Mutations in a minibinder against the phosphocarrier protein HPr

A histidine that carries a phosphoryl group during bacterial sugar uptake marks this site on the target, the phosphocarrier protein HPr from Bacillota. The binder is a 94-residue miniprotein. All structures and outcomes here are computed rather than measured, so every statement about binding is a prediction drawn from a modeled interface.

Target sequence: MKEVVYMIVNRLGIHARPAAEIAKIASKYDCDVNLLGNNKQANAKSLLMIMALGIKNGQEVTIAVNGPDEDKAIEALDVLISNNFYED

Starting binder sequence: SKIEEALENAGYPPEIVGAEEIGEYVVVIFVFHEDGEITYYAEIYDEETFELVLFLEIFPSAEEIEEKLRGVVESEEDLERILELIEEAREELQ

Co-folded model of the target and the binder:
């Protein structure tokens, strides 16, 4: 199991487009992928559950991965999130 | 400032275009608009537990969609009904 904490710095936070990108990447891998924030947890393979977290600019989110592909999943998600979802 | 407000509102929530119970599943079809693009997705949940079973983009080939669904939907009747719902949603995008 691996956990990584990110500060969300893109202006719009985790809105529909970042949520979709997370879900698409997470769905490729054989592991559990969860997002934690705002005292809630979301299955990161679901766009709708990610949106329900309501993570905004300036908030932290924790990504937790657990399973056979956890190393691949966290590496792929790290690229997306460390580049602020390719947004300002 | 009025334009900025409209862009912020238009760029956030996905629109749920349909939700239907089929067999032991709940199928939710939704769309969102960003950057002049419209994208459609489906999420399939277990009807009893509401746990996610499958997340799909609707616009890969119909064959690819069917293949993914067969990995999780065992009933031929439920599979056919889910595929019909997804195809109806794809046709509305015309």
């Amino acid at each position: 199991m691996k956990e990584v904490v990110y500060m969300i710095v893109n202006r719009l936070g985790i809105h529909a487009r970042p949520a979709a990108e997370i879900a698409k990447i997470a769905s490729k891998y054989d592991c559990d992928v969860n997002l934690l924030g705002n005292n809630k947890q979301a299955n990161a393979k679901s766009l709708l559950m990610i949106m329900a977290l309501g993570i905004k600019n300036g908030q932290e989110v924790t990504i937790a991965v657990n399973g056979p592909d956890e190393d691949k999943a966290i590496e792929a998600l790290d690229v997306l999130i460390s580049n602020n979802f390719y947004e300002d | 400032s009025k334009i900025e407000e409209a862009l912020e509102n238009a760029g956030y929530p996905p629109e749920i275009v349909g939700a239907e119970e089929i067999g032991e599943y709940v199928v939710v079809i939704f769309v969102f608009h960003e950057d002049g693009e419209i994208t459609y997705y489906a999420e399939i949940y277990d009807e009893e537990t509401f746990e996610l079973v499958l997340f799909l983009e609707i616009f890969p080939s119909a064959e690819e969609i069917e293949e993914k669904l067969r990995g999780v939907v065992e009933s031929e009747e439920d599979l056919e009904r889910i595929l019909e719902l997804i195809e109806e949603a794809r046709e509305e995008l015309q």

Each design is made from and compared with the baseline, the best binder so far. Target residues are labeled as HPr or target residues, and all others belong to the binder.

1. Pro13Glu/Asp35Glu changes two loop residues, neither in steady contact with HPr. The design is predicted to bind more tightly and becomes the baseline. Glu35 forms a salt bridge with HPr Arg11, while Glu13 has no steady partner. Elsewhere, Ile3 now packs against HPr Leu48, the Ala10 backbone hydrogen-bonds to HPr Lys56, and Tyr12 bonds to the backbone of HPr Ile14. The longer reach of Glu35 plausibly helps, though neither mutation is tested alone.

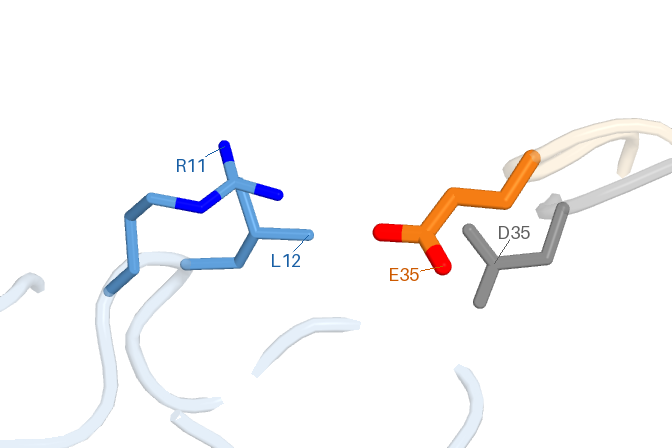
Asp35Glu near HPr Arg11 and Leu12, with the old binder laid onto the new pose; the old side chain is gray, the new one orange and target residues blue. Only one of the repeated predictions is pictured each time, with dashes for its possible hydrogen bonds; only those that persist from model to model count as bonds in the text.

2. Ala6Leu/Glu43Ala replaces a helix alanine that grazes HPr Ala52 and a strand 3 glutamate that hydrogen-bonds to HPr Ser46 and the backbone of HPr Leu47 and Leu48. Predicted affinity is far lower, and the complex cannot be modeled with confidence. Alanine cannot make those side-chain bonds, a likely cost, although added bulk at position 6 may also matter.

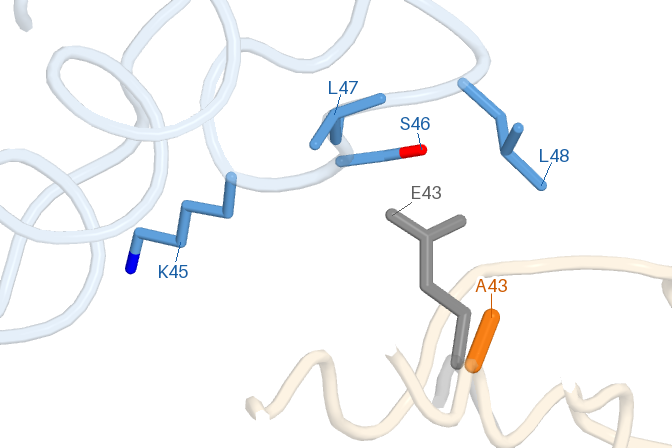
Glu43Ala, overlaid on the earlier pose, beside HPr Lys45, Ser46, Leu47 and Leu48.

3. Tyr12Ser/Phe55Lys exchanges two aromatic residues. Loop residue Tyr12 lies against HPr His15 and Met51 and hydrogen-bonds to HPr Lys56 and the HPr Ile14 backbone; Phe55, on strand 4, covers HPr Ala23, Lys24 and Leu47. The pair is predicted to be strongly deleterious. No reliable pose emerges, perhaps because ring packing disappears from two parts of the site at once.

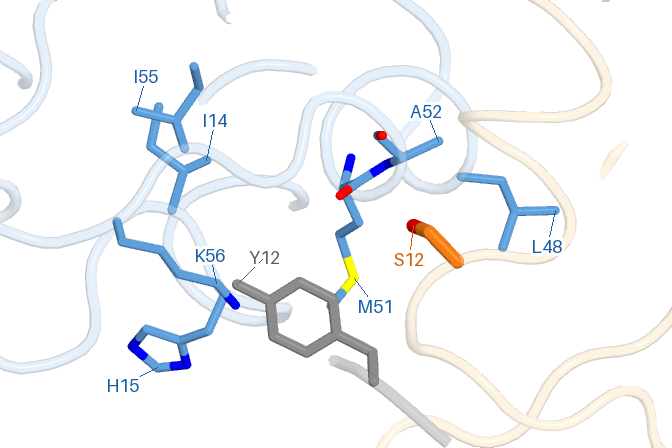
Tyr12Ser, overlaid on the earlier pose, near HPr Ile14, His15, Met51 and Lys56.

4. Tyr40Glu alters a strand 3 residue with no lasting target contact. Predicted affinity is higher, and the mutation joins the baseline. Glu40 makes no steady contact either, so the interface contacts do not explain the gain.

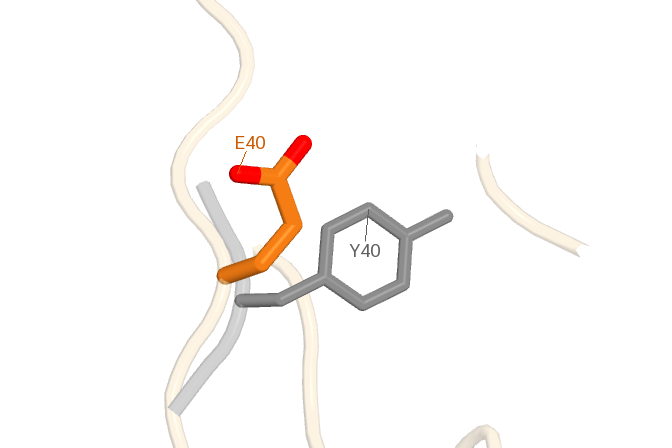
Tyr40Glu, with no target residue close enough to draw.

5. Leu52Glu puts a charge on a loop residue that rests against HPr Lys45 and Ser46. This design is predicted to bind more weakly and is set aside. Glu52 still touches the serine but loses the lysine, forming no salt bridge, while Leu7 gains HPr Leu48 and Ala10 gains HPr Ala52. Nonpolar packing against the lysine seems more useful here than an opposite charge.

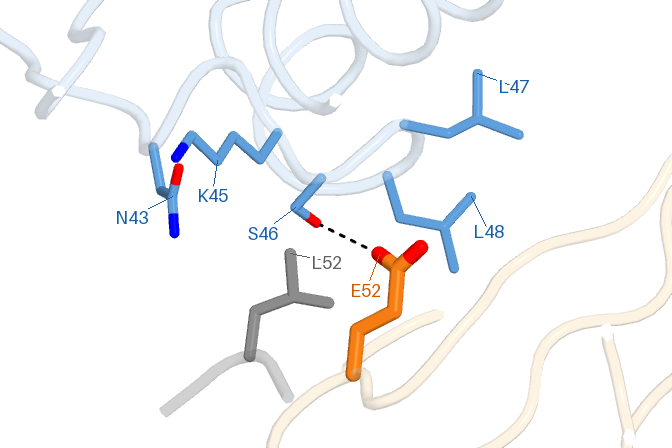
Leu52Glu beside HPr Asn43, Lys45 and Ser46.

6. Leu7Ser/Glu43Lys shrinks a helix residue packed against HPr Met51 and Ala52 and reverses the charge facing HPr Ser46, Leu47 and Leu48. Predicted affinity falls sharply. The binder adopts a different pose, in which neither new residue holds a target contact. Lysine cannot accept hydrogen bonds from backbone amides as glutamate can, which may compound the loss of leucine packing.

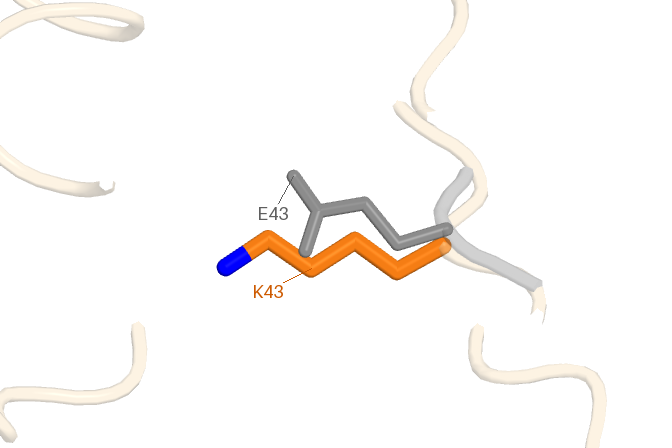
Glu43Lys, with the old binder laid onto the new pose and no target residue near enough to draw.

7. Tyr12Leu/Phe30Trp replaces the tyrosine contacting HPr Ile14, His15, Met51 and Lys56, and enlarges a strand 2 ring lying on HPr Leu47 and Leu48. The design is predicted to bind much more weakly. Leu12 retains only HPr Met51, which Trp30 also reaches. The pose shifts, and although some contacts form elsewhere, Ile3 and Leu7 lose their packing. Lost tyrosine bonds or crowding by tryptophan could be responsible.

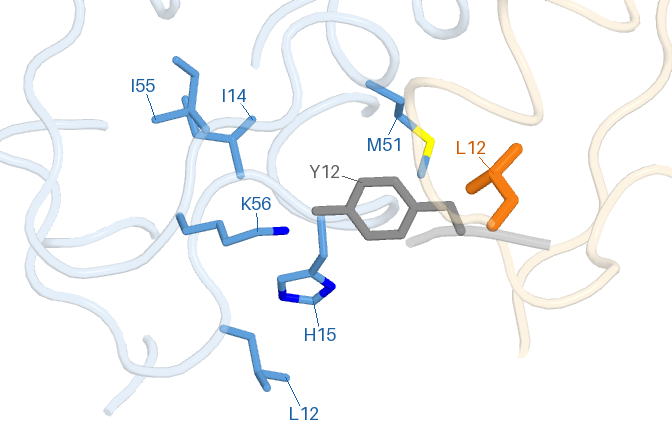
Tyr12Leu among HPr Ile14, His15, Met51 and Lys56.

8. Tyr41Arg changes a strand 3 residue that sits against HPr Ala20 and Leu47. On its own, this mutation is predicted to be strongly deleterious, and it leaves the binder's placement uncertain. That nonpolar helical patch probably suits an aromatic ring much better than a flexible, charged side chain.

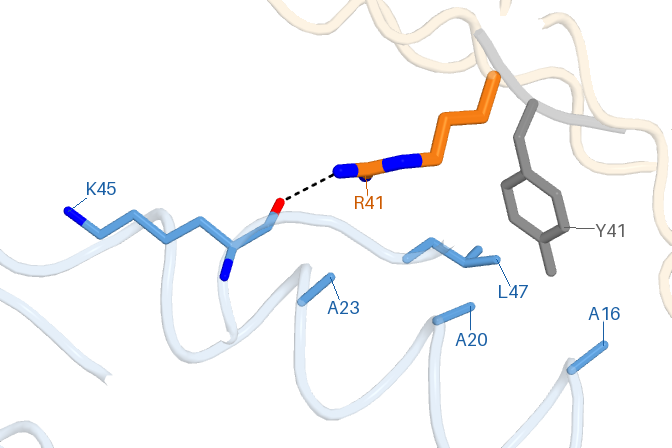
Tyr41Arg near HPr Ala16, Ala20 and Leu47.

9. Asn9Glu/Tyr45Phe changes a helix residue without steady contacts and a strand 3 tyrosine that hydrogen-bonds to HPr Ser46 and touches HPr Met49. The design is predicted to bind more tightly, so both mutations enter the baseline. Phe45 only brushes HPr Leu48 and Met49, Glu9 has no steady partner, and Ala10 gains packing against HPr Ala52. The hydroxyl bond appears dispensable, but the source of the gain is unresolved.

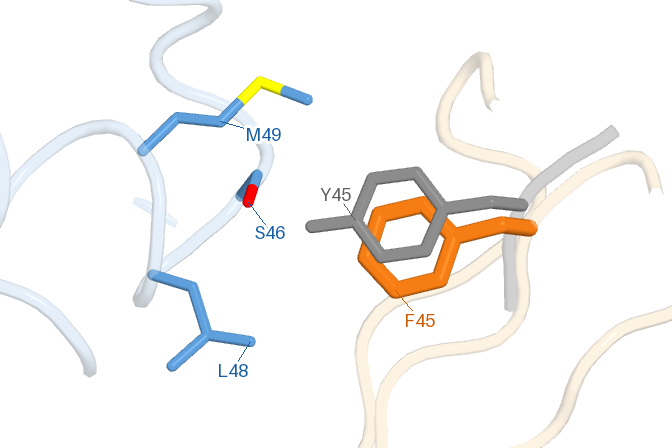
Tyr45Phe beside HPr Ser46, Leu48 and Met49.

10. Glu37Trp/Phe45Tyr replaces a strand 3 glutamate that grazes HPr Arg17 and returns the hydroxyl to the ring near HPr Leu48 and Met49. Predicted affinity is lower, and the baseline stands. Trp37 packs against the arginine and Tyr45 regains its former contacts, but Ala10, Glu35 and Phe55 lose packing against HPr Ala52, Leu12 and Ala20, respectively. The local gains may come at the expense of the wider fit.

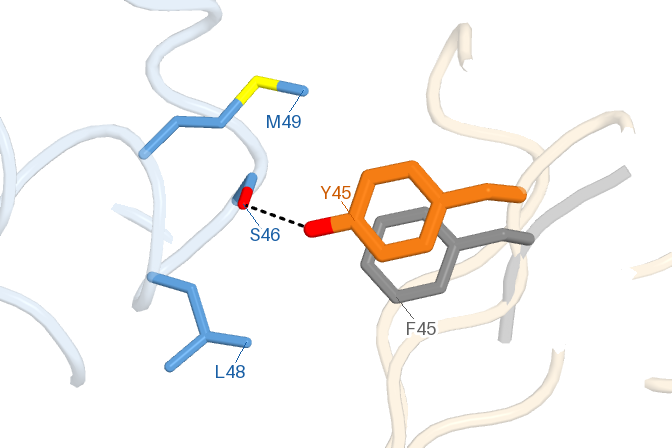
Phe45Tyr beside HPr Ser46, Leu48 and Met49.

11. Leu7Met/Phe32Asp alters the leucine on HPr Met51 and Ala52 and a strand 2 ring that contacts HPr Ala16, Leu47, Leu48 and Met51. Much weaker binding is predicted, with no dependable pose. Methionine is a conservative replacement, so the likelier cause is aspartate, whose charge is costly to bury against nonpolar side chains.

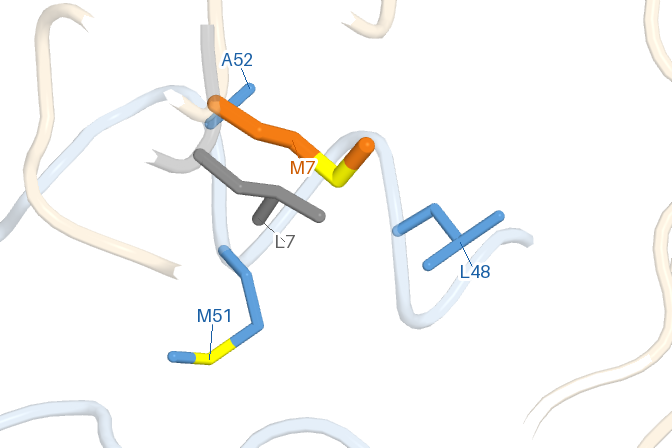
Leu7Met near HPr Leu48, Met51 and Ala52.

12. Tyr12Trp/Phe55Val enlarges the ring beside HPr His15 and Met51 and shortens the residue spanning HPr Ala20, Ala23, Lys24 and Leu47. Predicted affinity is much lower. Trp12 packs broadly and bonds to the HPr Met51 backbone, but lacks the tyrosine's hydrogen bonds. Val55 scarcely reaches HPr Lys45 and Leu47, Phe32 loses HPr Leu47, and Glu57 loses its salt bridge to HPr Lys24. Valine may be too small for this patch, though Trp12 could share the cost.

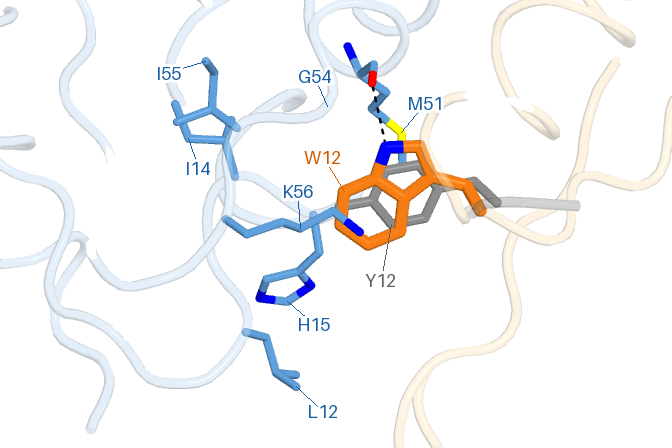
Tyr12Trp among HPr Ile14, His15, Met51 and Lys56.

13. Phe30Glu/Glu34His changes two strand 2 residues: the ring on HPr Leu48, and a glutamate that hydrogen-bonds to HPr His15 and the HPr Ala16 backbone. The combination is predicted to be highly deleterious. The binder sits differently, with Glu30 now bonding to that backbone and His34 making no steady contact. The rearrangement suggests that this spot on HPr attracts a carboxylate.

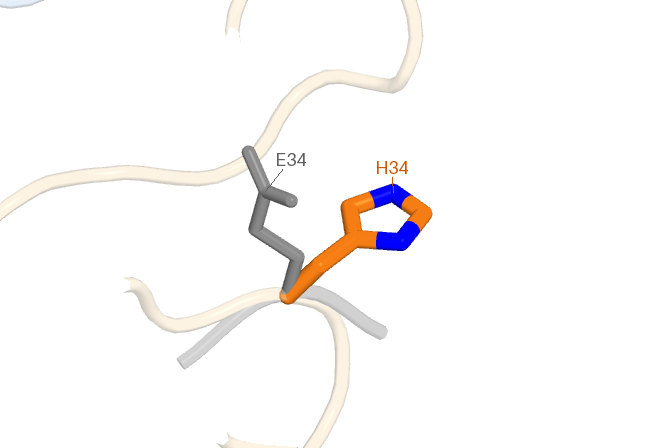
Glu34His, with the old binder laid onto the new pose and no target residue near enough to draw.

14. Ala6Ser/Tyr12Phe adds a hydroxyl to the residue grazing HPr Ala52 and removes one from the tyrosine bonded to HPr Ile14 and Lys56. The design is predicted to bind more weakly. Phe12 keeps the packing against HPr His15 and Met51 without the hydrogen bonds, and Ile3 and Ala10 lose packing. Ser6 touches as lightly as alanine does, so the missing tyrosine hydroxyl is the more plausible cause.

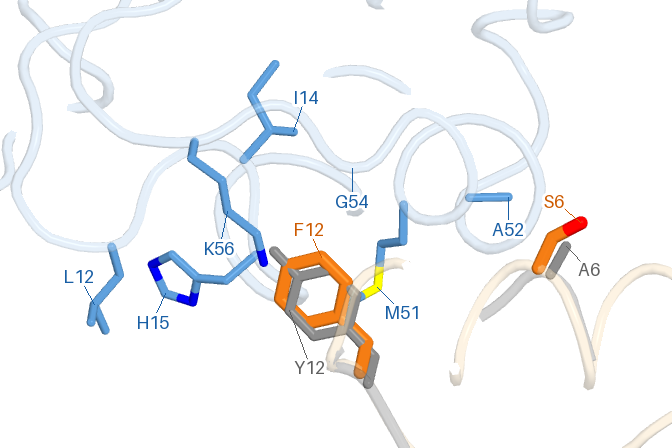
Tyr12Phe and Ala6Ser near HPr Ile14, His15, Met51, Ala52 and Lys56.

15. Phe55Asn puts a small amide in place of the ring covering HPr Ala20, Ala23, Lys24 and Leu47. Predicted affinity drops steeply. Asn55 only skims HPr Lys45 and Leu47, Glu57 parts from HPr Lys24, and Glu43 loses its bond to the HPr Leu48 backbone. The ring apparently supplies packing and also steadies nearby polar contacts, consistent with the lysine and valine designs.

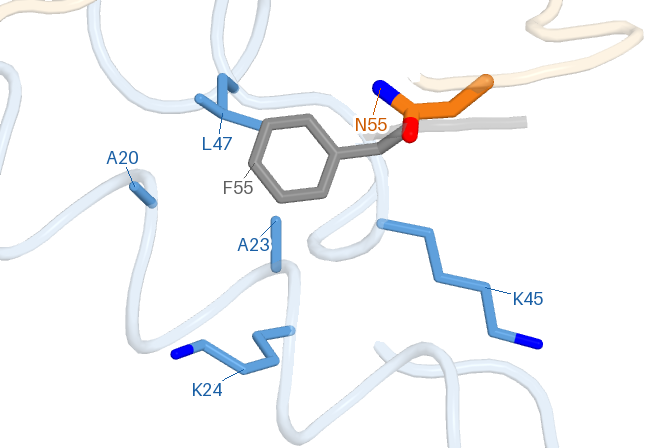
Phe55Asn near HPr Ala20, Ala23, Lys24 and Leu47.

16. Glu34Leu/Glu35Val makes two acidic residues nonpolar. The first bonds to HPr His15 and Ala16, and the second pairs with HPr Arg11 and touches HPr Leu12. The design is predicted to bind far more weakly. Leu34 lies against HPr Ala16 and Arg17, Val35 has no steady contact, and Phe55 and Glu57 each lose some packing. Nonpolar contact seems a poor substitute for the polar bonds here.

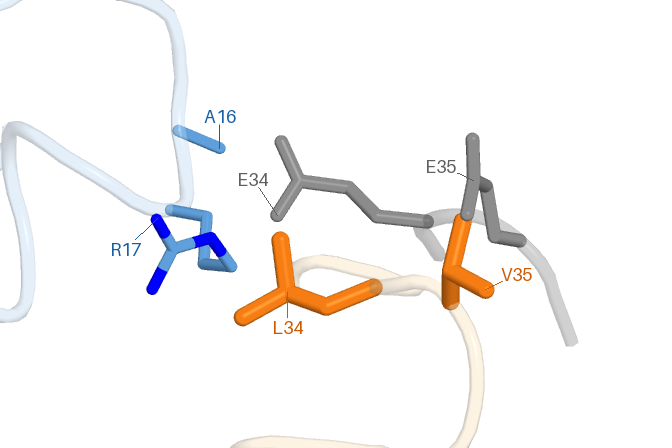
Glu34Leu and Glu35Val near HPr Ala16 and Arg17, with the old binder laid onto the new pose.

17. Glu34Ser/Glu57Trp shortens the partner of HPr His15 and Ala16 and replaces a strand 4 glutamate that pairs with HPr Lys24 near the like-charged HPr Glu21. Predicted affinity is far lower, and the model gives no trustworthy arrangement. Any relief of charge repulsion is probably outweighed by lost polar contacts at one or both positions.

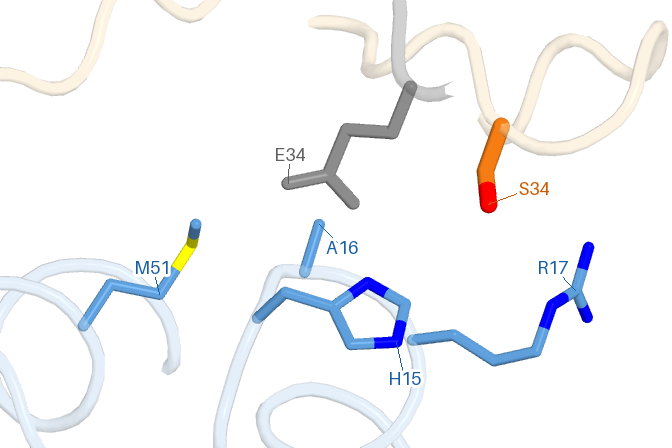
Glu34Ser, overlaid on the earlier pose, near HPr His15, Ala16 and Arg17.

18. Glu43Thr changes only the glutamate bonded to HPr Ser46 and the backbone of HPr Leu47 and Leu48. It is predicted to be strongly deleterious, and no pose is well supported. These target residues lie at the start of a helix, where exposed backbone amides favor a negative hydrogen-bond acceptor. Threonine presumably lacks the reach and charge, and the alanine and lysine designs fit the same need for a carboxylate.

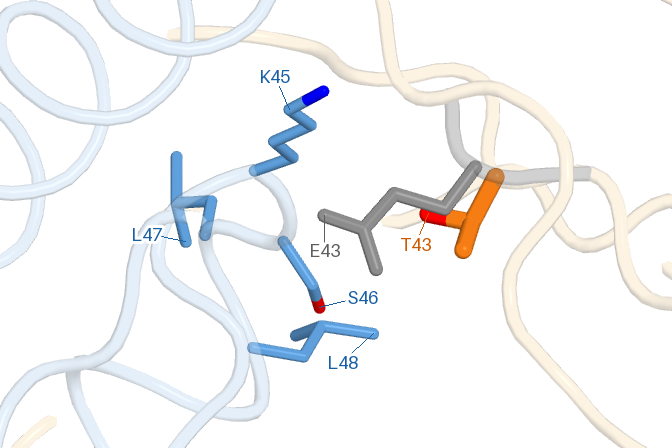
Glu43Thr, overlaid on the earlier pose, beside HPr Ser46, Leu47 and Leu48.

19. Ala6Phe/Glu34Ala enlarges the helix residue grazing HPr Ala52 and trims the glutamate bonded to HPr His15 and Ala16. The design is predicted to bind much more weakly. In a shifted pose, Phe6 meets HPr Leu48 and Met49, Ala34 has no steady contact, and Ile3 and Leu7 lose their packing. The new ring may displace the helix, the missing carboxylate may loosen the binder, or both.

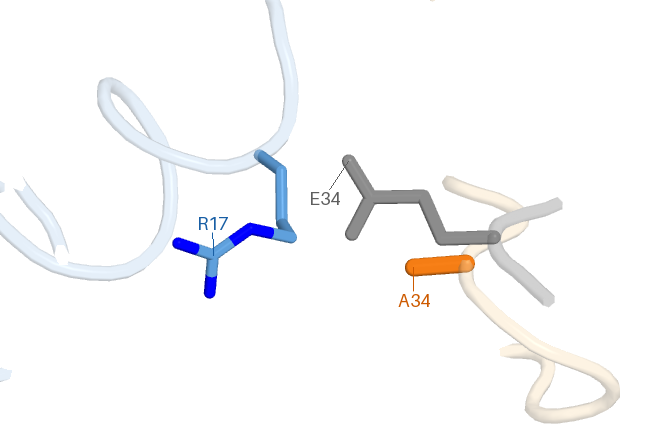
Glu34Ala near HPr Arg17, with the old binder laid onto the new pose.

Design 9 is the best overall. It carries Asn9Glu/Pro13Glu/Asp35Glu/Tyr40Glu/Tyr45Phe and is predicted to bind far more tightly than the starting binder, with a confidently modeled interface.

Final binder sequence: SKIEEALEEAGYEPEIVGAEEIGEYVVVIFVFHEEGEITEYAEIFDEETFELVLFLEIFPSAEEIEEKLRGVVESEEDLERILELIEEAREELQ

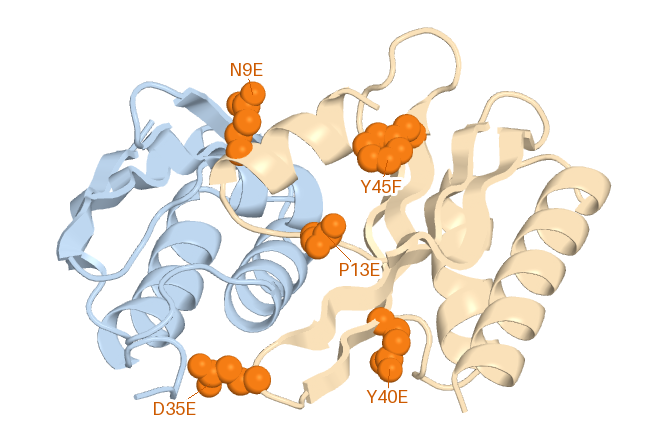
The whole final complex, with HPr pale blue, the binder pale orange and side chains that differ from the start as orange spheres.

Against HPr, the predictions favor a binder that covers the nonpolar helical surface around target Ala20, Leu47, Leu48 and Met51 with aromatic rings. Single mutations support Tyr41 and Phe55, while the evidence for Phe30 and Phe32 comes from pairs. Ile3, Leu7 and Leu52 extend the packing, and position 12 fares best as tyrosine, which both packs and hydrogen-bonds.

Around this core, the predictions favor precisely placed glutamates. Glu43, at target Ser46 and the adjoining helix backbone, has the most direct support. Paired mutations also point to Glu34 at target His15 and Ala16, Glu35 at target Arg11 and, more tentatively, Glu57 at target Lys24. The changes to avoid are shrinking or charging the core rings, removing these carboxylates, trading Leu52 for an acid, and adding bulk that gains a local contact while unsettling the rest of the interface.